User: What is the target, and where does the binder sit on it?

Reply: It is a thioredoxin domain-containing protein from Betaproteobacteria, possibly just one domain. The binder, a nanobody, sits on a site made mostly of loops, where hydrophobic and acidic side chains mingle.

User: Here are the starting sequences.

Target: MSNRLMSNLLVACLCAEWCDTCRKYRPDFVALGQEFSQHRFVWIDIEDQGDLVIDIEIENFPTLLVAQGSRLLFAGTMLPHIGHLRRLLQTLDESAVPQVGELSPVELAAFHTLAAQLDRGKA

Nanobody: QVQLQESGGGLVQPGGSLRLSCAASGTTSRNRFMGWYRQAPGKERELVASISSGGRTYYAESVEGRFTISRDNVKNTLYLQMNSLKPEDTAMYYCRDHGHGSWGQGTQVTVSS

Predicted structure:
């Protein structure tokens, strides 16, 4: 049976303004944030906010982080069609298995650090 | 902190080739995008090419097919092979490490008959 949608998630998108895919994705990301107003959507430009992502290896765009507090629910590259992120947010519940792919312990630690930094920034 | 030093610029005839190098030292960007930008007089600095640590590349439309970006992660060196150079490629070329927001000092490329 379906669980109710989670609230207060951090949804961060790591992108670069010089990437055409990122420029096309951003309006959809912003609109999705209005649709899921119970969550905090954050756009991170790796050029402008490099300090936040200095330890994260980014191989492709968009790279998404979805977290509840310090708990990672998703971390990695996502196809640049907003329906994938929408579907993820619609299906997450408190029992969901985190979708972190085959990230190394070092990569996982970097995403945990980013989630913690962004969580502190909302105060 | 990372330090970047560009080299390889110069004066070349239209249709010629140059290879730019960017030596990086300090805390390296091995696991980050690095890129080449250029700035012509009176114009904004623009991306020319970018490459990830894993070798994924991005090119400005104006240089695709003529320029090739590459990196040597062991030497911490970024390269830009520029072929079929045109007068509009004349600019100061800058290396960048996106993780630190760092720029090199630039190397001048001038394409003129």
């Amino acid at each position: 049976m379906s669980n109710r949608l989670m609230s207060n998630l951090l949804v961060a998108c790591l992108c670069a303004e010089w990437c055409d895919t990122c420029r096309k994705y951003r309006p959809d990301f912003v609109a999705l944030g209005q649709e899921f107003s119970q969550h905090r959507f954050v756009w991170i430009d790796i050029e402008d906010q490099g300090d936040l992502v200095i330890d994260i290896e980014i191989e492709n765009f968009p790279t998404l982080l979805v977290a509840q507090g310090s708990r990672l629910l998703f971390a990695g590259t996502m196809l640049p069609h907003i329906g994938h992120l929408r579907r993820l947010l619609q299906t997450l519940d408190e029992s969901a298995v985190p979708q972190v792919g085959e990230l190394s312990p070092v990569e996982l630690a970097a995403f945990h650090t980013l989630a913690a930094q962004l969580d502190r920034g909302k105060a | 902190q990372v330090q970047l030093q560009e080299s390889g610029g110069g004066l070349v005839q239209p249709g010629g080739s140059l290879r730019l190098s960017c030596a990086a030292s300090g805390t390296t960007s091995r696991n980050r995008f690095m890129g080449w930008y250029r700035q012509a007089p009176g114009k904004e600095r623009e991306l020319v090419a970018s490459i990830s640590s894993g070798g994924r590349t991005y090119y400005a439309e104006s240089v695709e097919g003529r320029f090739t970006i590459s990196r040597d992660n062991v030497k911490n060196t970024l390269y830009l092979q520029m072929n079929s150079l045109k007068p509009e490629d004349t600019a100061m070329y800058y290396c960048r490490d996106h993780g630190h927001g760092s720029w090199g000092q630039g190397t001048q490329v001038t394409v003129s008959s």

How do they meet?

Reply: All structures and binding outcomes here are computed estimates, not measurements. Numbering is sequential along each chain, not by an antibody scheme. The nanobody's CDR1 touches the target's Trp18 and much of the stretch from Ile54 to Phe61. CDR2 meets Trp18 and hydrogen-bonds to Glu57, Glu59 and Asn60, while CDR3 reaches Ile46, Glu47 and Ile54. Each candidate mutates the reference, the best nanobody so far, and is compared with it.

User: What does Arg32→Lys/Ser53→Asp do?

Reply: It is predicted to weaken binding, and no reliable pose emerges. Arg32 in CDR1 hydrogen-bonds to the backbone of the target's Ile54, and Ser53 in CDR2 to its Glu57 and Glu59. Aspartate may be repelled by those glutamates.

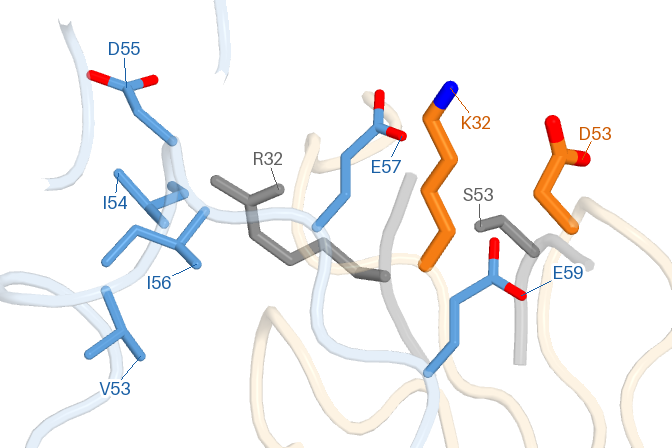
Arg32→Lys/Ser53→Asp near the target's Ile54, Glu57 and Glu59, with old side chains gray, new ones orange and target residues blue. Dashes in these pictures mark polar contacts in a single prediction; the text counts only contacts that most of the models share.

User: And Arg56→Asn/His100→Tyr?

Reply: This candidate scores below the reference, with its placement uncertain. Arg56 in CDR2 hydrogen-bonds to the target's Asn60, and His100 in CDR3 rests against its Ile54. Those contacts alone don't explain the drop.

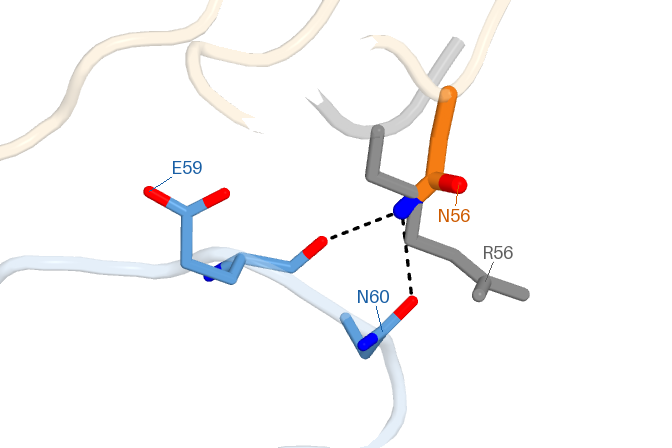
Arg56→Asn beside the target's Glu59 and Asn60.

User: How about Ser50→Asp/Ser52→Asp/Ser53→Lys/Gly55→Ser, all in CDR2?

Reply: Predicted binding is weaker, and the pose is unresolved. Ser50 touches the target's Trp18, and Ser52 hydrogen-bonds to its Glu59. Carboxylates beside an aromatic ring and another acid are plausible liabilities, though no mutation is isolated.

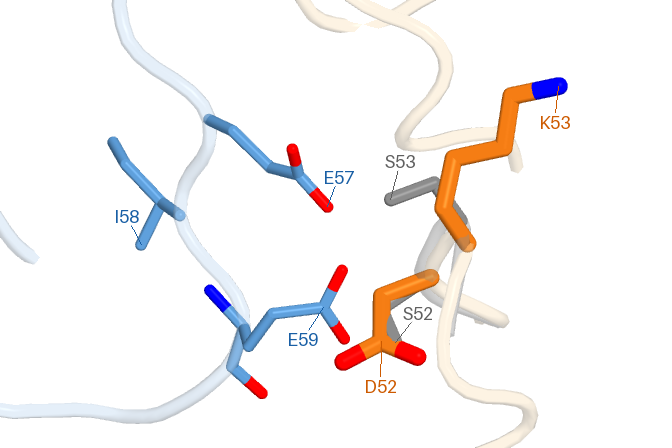
Ser52→Asp and Ser53→Lys, laid onto the reference pose, near the target's Glu57 and Glu59.

User: What happens with Asn31→Asp/Phe33→Tyr/Gly99→Ser?

Reply: It comes out behind in the prediction, without a dependable pose. In CDR1, Asn31 touches the target's Glu57, so aspartate could bring like charges together. Phe33 nestles among the target's Trp18, Ile58, Glu59 and Phe61, where an added hydroxyl may fit poorly.

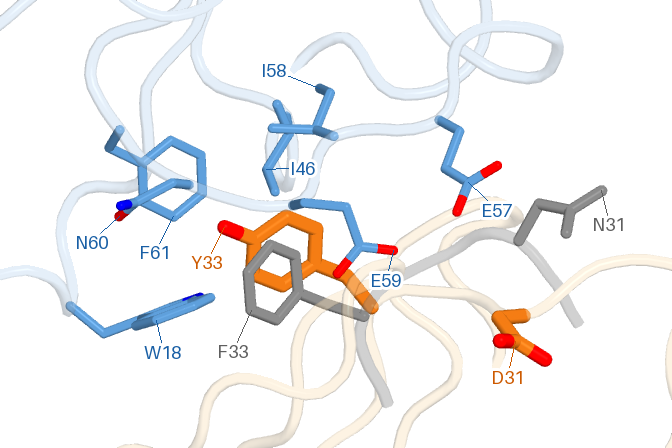
Phe33→Tyr and Asn31→Asp, laid onto the reference pose, by the target's Trp18, Glu57 and Phe61.

User: And Gly55→Phe/Arg56→Phe/Arg96→Phe?

Reply: These are predicted to weaken binding, and the nanobody cannot be placed with confidence. Phenylalanine can reproduce neither Arg56's hydrogen bond to the target's Asn60 nor the salt bridge from Arg96, in CDR3, to its Glu47.

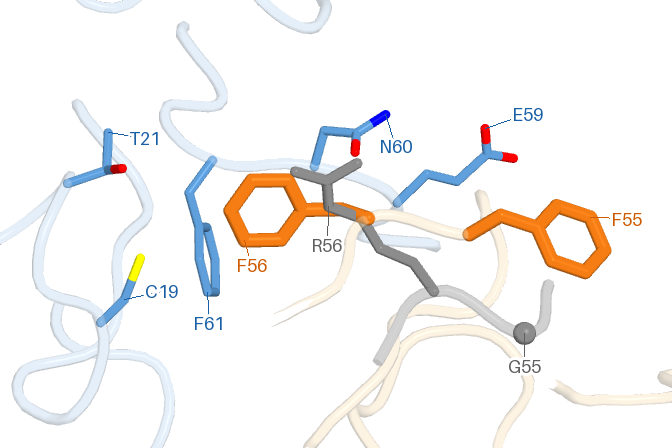
Arg56→Phe and Gly55→Phe near the target's Glu59, Asn60 and Phe61.

User: What about Ser53→Lys/Arg56→Asn/Tyr58→Phe/His100→Tyr?

Reply: It comes out ahead in the prediction and becomes the reference. Lys53 trades serine's hydrogen bonds for a salt bridge with the target's Glu57, and Asn56 bonds to the Glu59 backbone instead of Asn60. Phe58 in CDR2 gives up tyrosine's bond to Asn60 but still lies against the target's Trp18, Cys19 and Phe61. Tyr100 keeps the Ile54 contact.

Asn56 and Tyr100 score lower as a pair alone, so adding Lys53 and Phe58 makes the difference, perhaps through charge pairing and a better hydrophobic match.

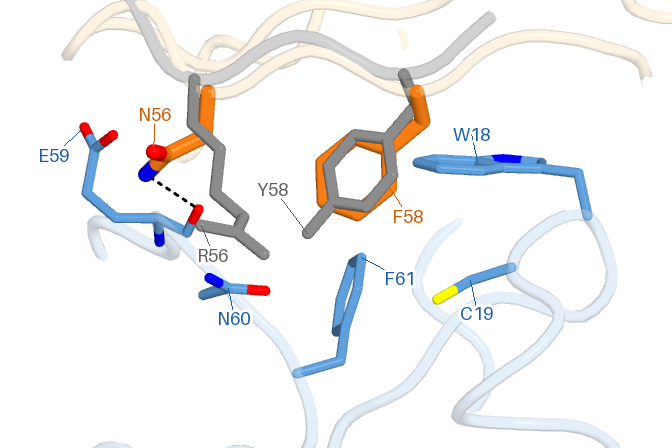
Tyr58→Phe and Arg56→Asn by the target's Trp18, Glu59, Asn60 and Phe61.

User: From there, what does Ser50→Arg/Gly54→Ala/Gly99→Ala do?

Reply: Predicted binding is much weaker, with no trustworthy pose. Arginine may be too large for Ser50's place against the target's Trp18. The alanines could also matter, since Gly54's backbone bonds to the target's Glu59 and Gly99 skims its helix at Gly50.

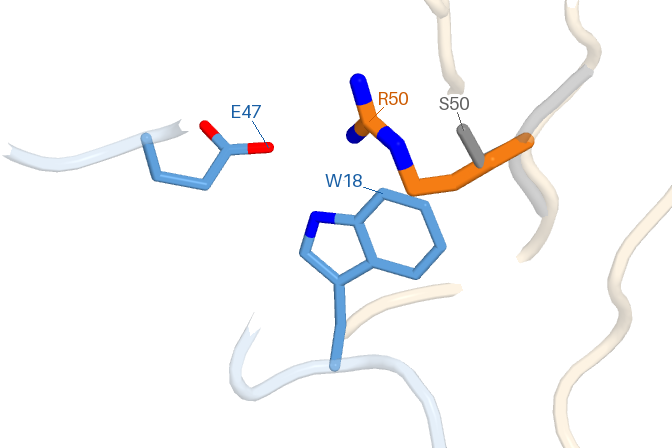
Ser50→Arg near the target's Trp18 and Glu47.

User: And Ser52→Asn/Lys53→Ser?

Reply: It scores far below the reference, and its position is unclear. Serine cannot make Lys53's salt bridge with the target's Glu57, and the longer asparagine may disturb Ser52's hydrogen bond to Glu59.

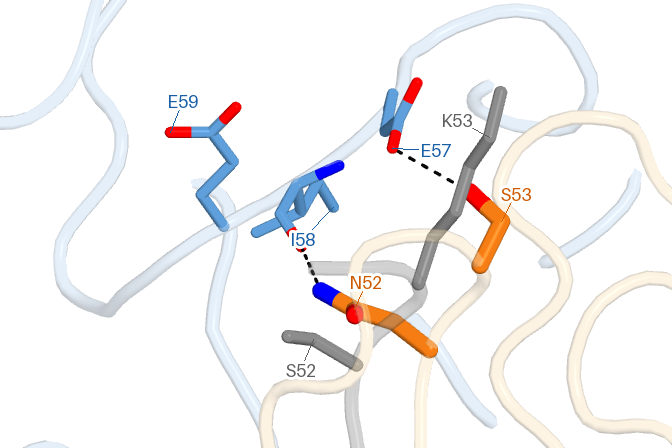
Ser52→Asn/Lys53→Ser beside the target's Glu57, Ile58 and Glu59.

User: How does Arg30→His/Asn56→Arg/Phe58→Leu/Arg96→His fare?

Reply: It falls far behind in the prediction, with no settled pose. Arg30 in CDR1 and Arg96 form salt bridges with the target's Glu57 and Glu47, which the shorter, mostly neutral histidine is unlikely to preserve. Leucine also removes Phe58's ring from beside the target's Trp18 and Phe61.

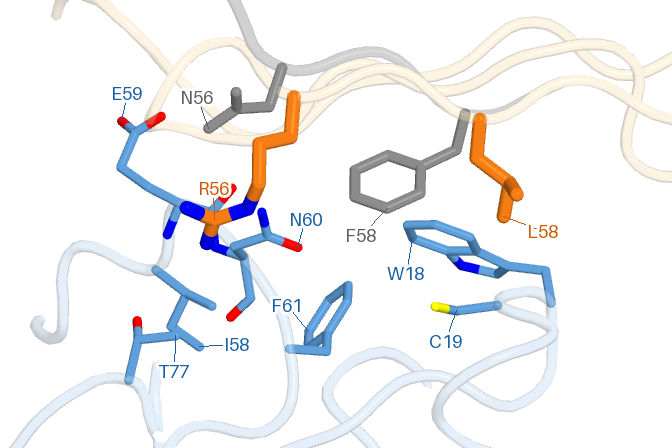
Phe58→Leu and Asn56→Arg, laid onto the reference pose, near the target's Trp18, Glu59 and Phe61.

User: What about Ser29→His/Gly55→Leu?

Reply: The pair is predicted to weaken binding sharply, leaving the pose in doubt. Ser29 in CDR1 touches the target's Ile54, and Gly55 only grazes its Glu59. Larger residues might crowd the interface or reshape these loops.

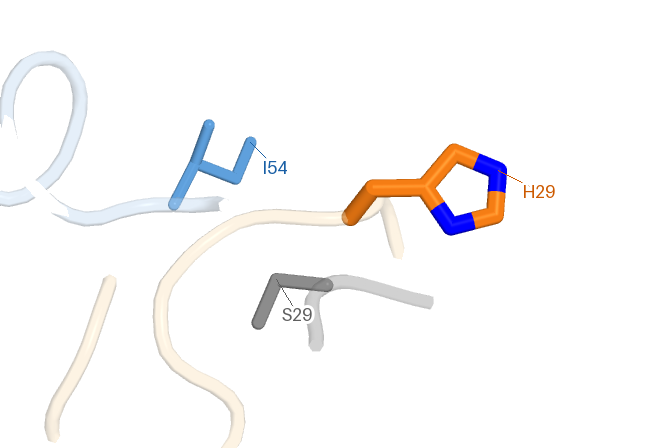
Ser29→His beside the target's Ile54.

User: And Ser29→His/Ser52→Tyr?

Reply: Predicted binding is again much weaker, without a credible pose. Tyrosine is probably too bulky to copy Ser52's bond to the target's Glu59, but His29 appears in both of these candidates and could contribute.

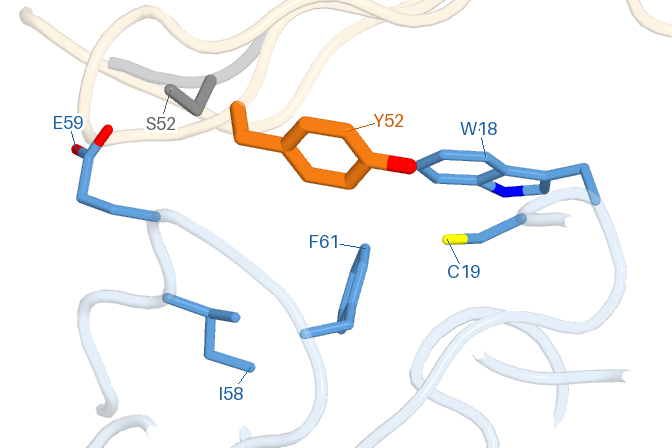
Ser52→Tyr, laid onto the reference pose, near the target's Trp18, Glu59 and Phe61.

User: What does Gly54→Ala/His98→Val do?

Reply: It scores far above the reference and replaces it. In CDR3, Val98 loses histidine's hydrogen bond to the target's Glu47 but still touches that residue and Trp18, and adds Ile46. Ala54 keeps the backbone bond to Glu59. The nanobody's framework Tyr37 now meets Glu47, and Lys53's backbone bonds to Glu59, while Phe33 leaves Ile46.

Valine may suit this hydrophobic patch and alanine may steady CDR2, but their effects cannot be separated. Ala54 is evidently tolerated here, despite its earlier showing alongside Arg50 and Ala99.

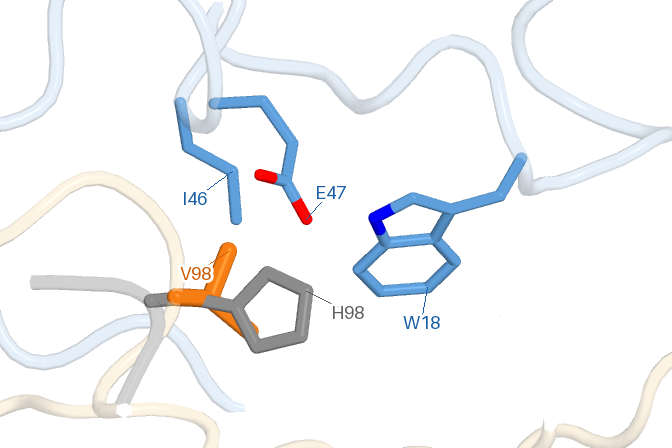
His98→Val against the target's Trp18, Ile46 and Glu47.

User: How about Lys53→Arg/Gly99→Ala?

Reply: That comes out far behind in the prediction. Arg53 makes a salt bridge with the target's Glu57, but the backbone bond to Glu59 goes. Ala99, like glycine, only brushes the target around Ile46, Gly50 and Asp51. These modest shifts don't clearly explain so large a drop.

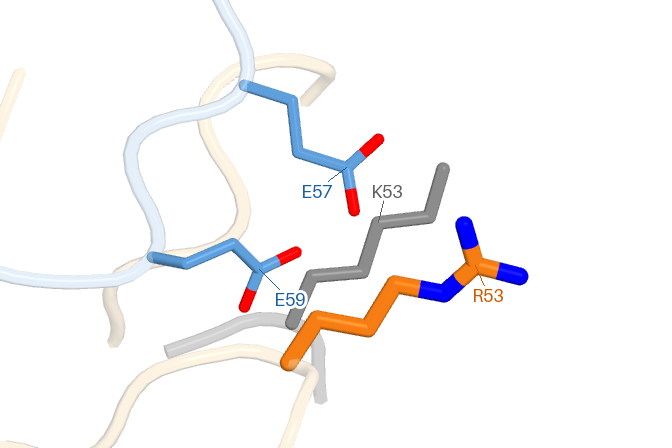
Lys53→Arg near the target's Glu57 and Glu59.

User: And Asn31→Ser/Ser52→Gly/Gly99→Arg/Tyr100→Arg?

Reply: Predicted binding is far weaker. Arg99 gains hydrogen bonds to the target's backbone at Val53 and Ile56, and Arg100 still touches its Ile54. However, Ser31 hardly reaches the target's Glu57, and the nanobody's positions 33, 52, 53 and 54 all lose their hold on Glu59. That loss may outweigh the new CDR3 contacts.

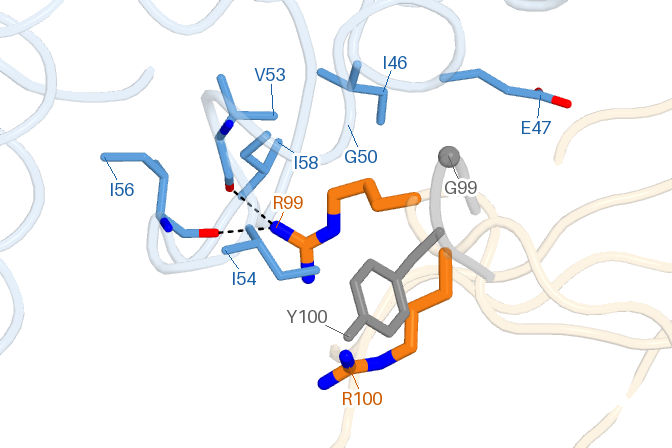
Gly99→Arg and Tyr100→Arg by the target's Ile46, Val53, Ile54 and Ile56.

User: What happens with Asn31→Tyr/Arg32→Leu/Phe33→Ile/Tyr100→Arg?

Reply: It scores far below the reference and has no reliable placement. Arg32 and Tyr100 both lean on the target's Ile54, and Phe33 spans its Trp18, Ile58 and Phe61. Isoleucine may not fill the space that ring occupies.

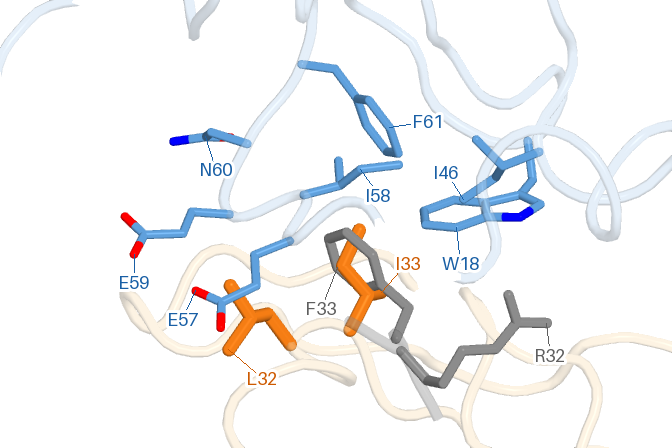
Phe33→Ile and Arg32→Leu near the target's Trp18, Ile58 and Phe61.

User: And Asn31→Phe/Phe33→Leu/Ser50→Ile/Phe58→Met?

Reply: These are predicted to weaken binding greatly, and the pose is uncertain. Both phenylalanines facing the target's Trp18 and Phe61 are replaced, and position 50 grows beside Trp18. The new residues are all hydrophobic, which suggests shape matters too.

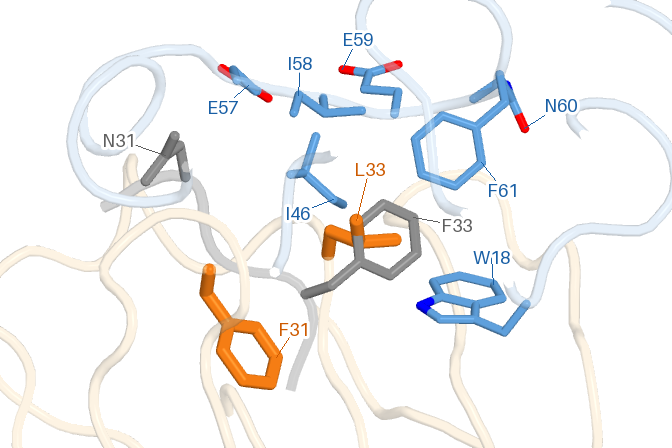
Phe33→Leu and Asn31→Phe near the target's Trp18, Glu57 and Phe61.

User: What about Thr28→Ile/Ser29→Thr?

Reply: It comes out about level in the prediction, so the reference stays. Neither CDR1 position holds a steady target contact before or after, although neighbouring Arg30 gains one with the target's Ile54.

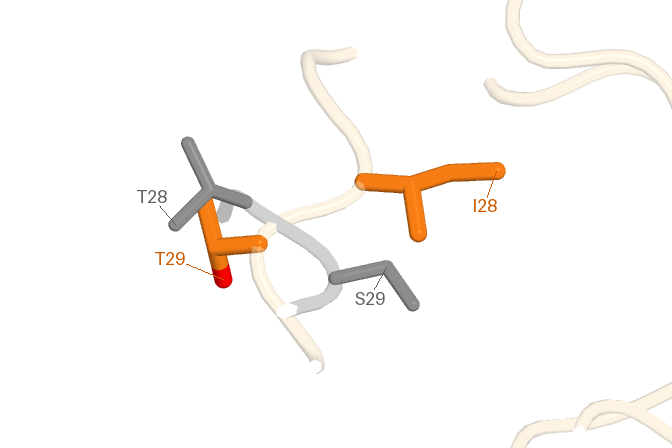
Thr28→Ile/Ser29→Thr, with the old binder laid onto the new pose and no target residue close enough to draw.

User: And Ser29→Thr/Arg32→Gly/Ser50→Ala?

Reply: Predicted binding is stronger, making this the reference. Thr29 stays off the target, Gly32 gives up arginine's contact with the target's Ile54, and Ala50 still touches Trp18. Elsewhere, the nanobody's Gly99 gains a backbone hydrogen bond to Glu47, Phe33 exchanges Glu59 for Ile46, and Phe58 exchanges Cys19 for Asn60. Alanine may suit the tryptophan ring better than serine, or glycine may let CDR1 resettle, but neither is tested alone.

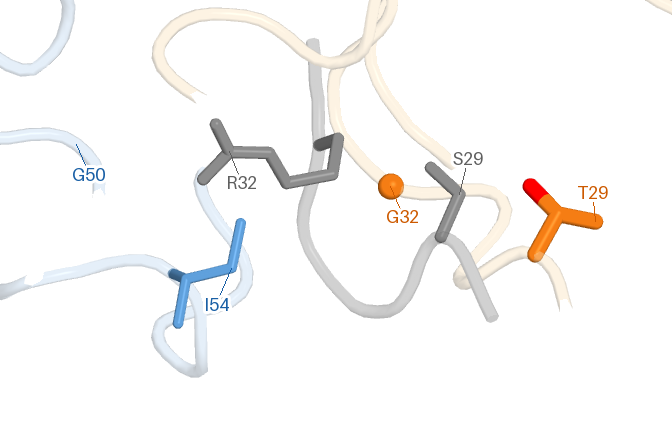
Arg32→Gly and Ser29→Thr, with the target's Gly50 and Ile54.

User: Which design is best overall?

Reply: That candidate, which scores far above the start and has a confidently predicted interface. It carries Ser29→Thr/Arg32→Gly/Ser50→Ala/Ser53→Lys/Gly54→Ala/Arg56→Asn/Tyr58→Phe/His98→Val/His100→Tyr.

Its sequence is: QVQLQESGGGLVQPGGSLRLSCAASGTTTRNGFMGWYRQAPGKERELVAAISKAGNTFYAESVEGRFTISRDNVKNTLYLQMNSLKPEDTAMYYCRDVGYGSWGQGTQVTVSS

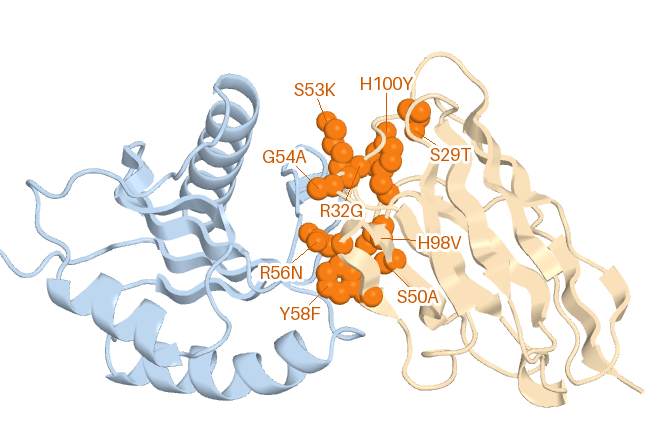
The whole final complex, with the target pale blue, the binder pale orange and side chains that differ from the start as orange spheres.

User: So what does this target want from a binder?

Reply: The predictions favor hydrophobic contacts flanked by partners for the target's glutamates. Phenylalanines at nanobody positions 33 and 58 cover the target's Trp18 and Phe61, with Leu47 and a small Ala50 also against Trp18. Compact Val98 meets Ile46, and Tyr100 meets Ile54.

On the polar side, they favor Lys53 pairing with the target's Glu57, and Ser52, Asn56 and the Ala54 backbone hydrogen-bonding to Glu59. The target's Glu47 takes a salt bridge from Arg96 and hydrogen bonds from Tyr37 and the Gly99 backbone.

They disfavor acids near those glutamates, bulk at nanobody positions 50 and 55, and replacing Asn31, Phe33, Ser52, Arg96 or Gly99. Every candidate combines mutations, so these preferences are inferences about combinations rather than proven effects of single residues.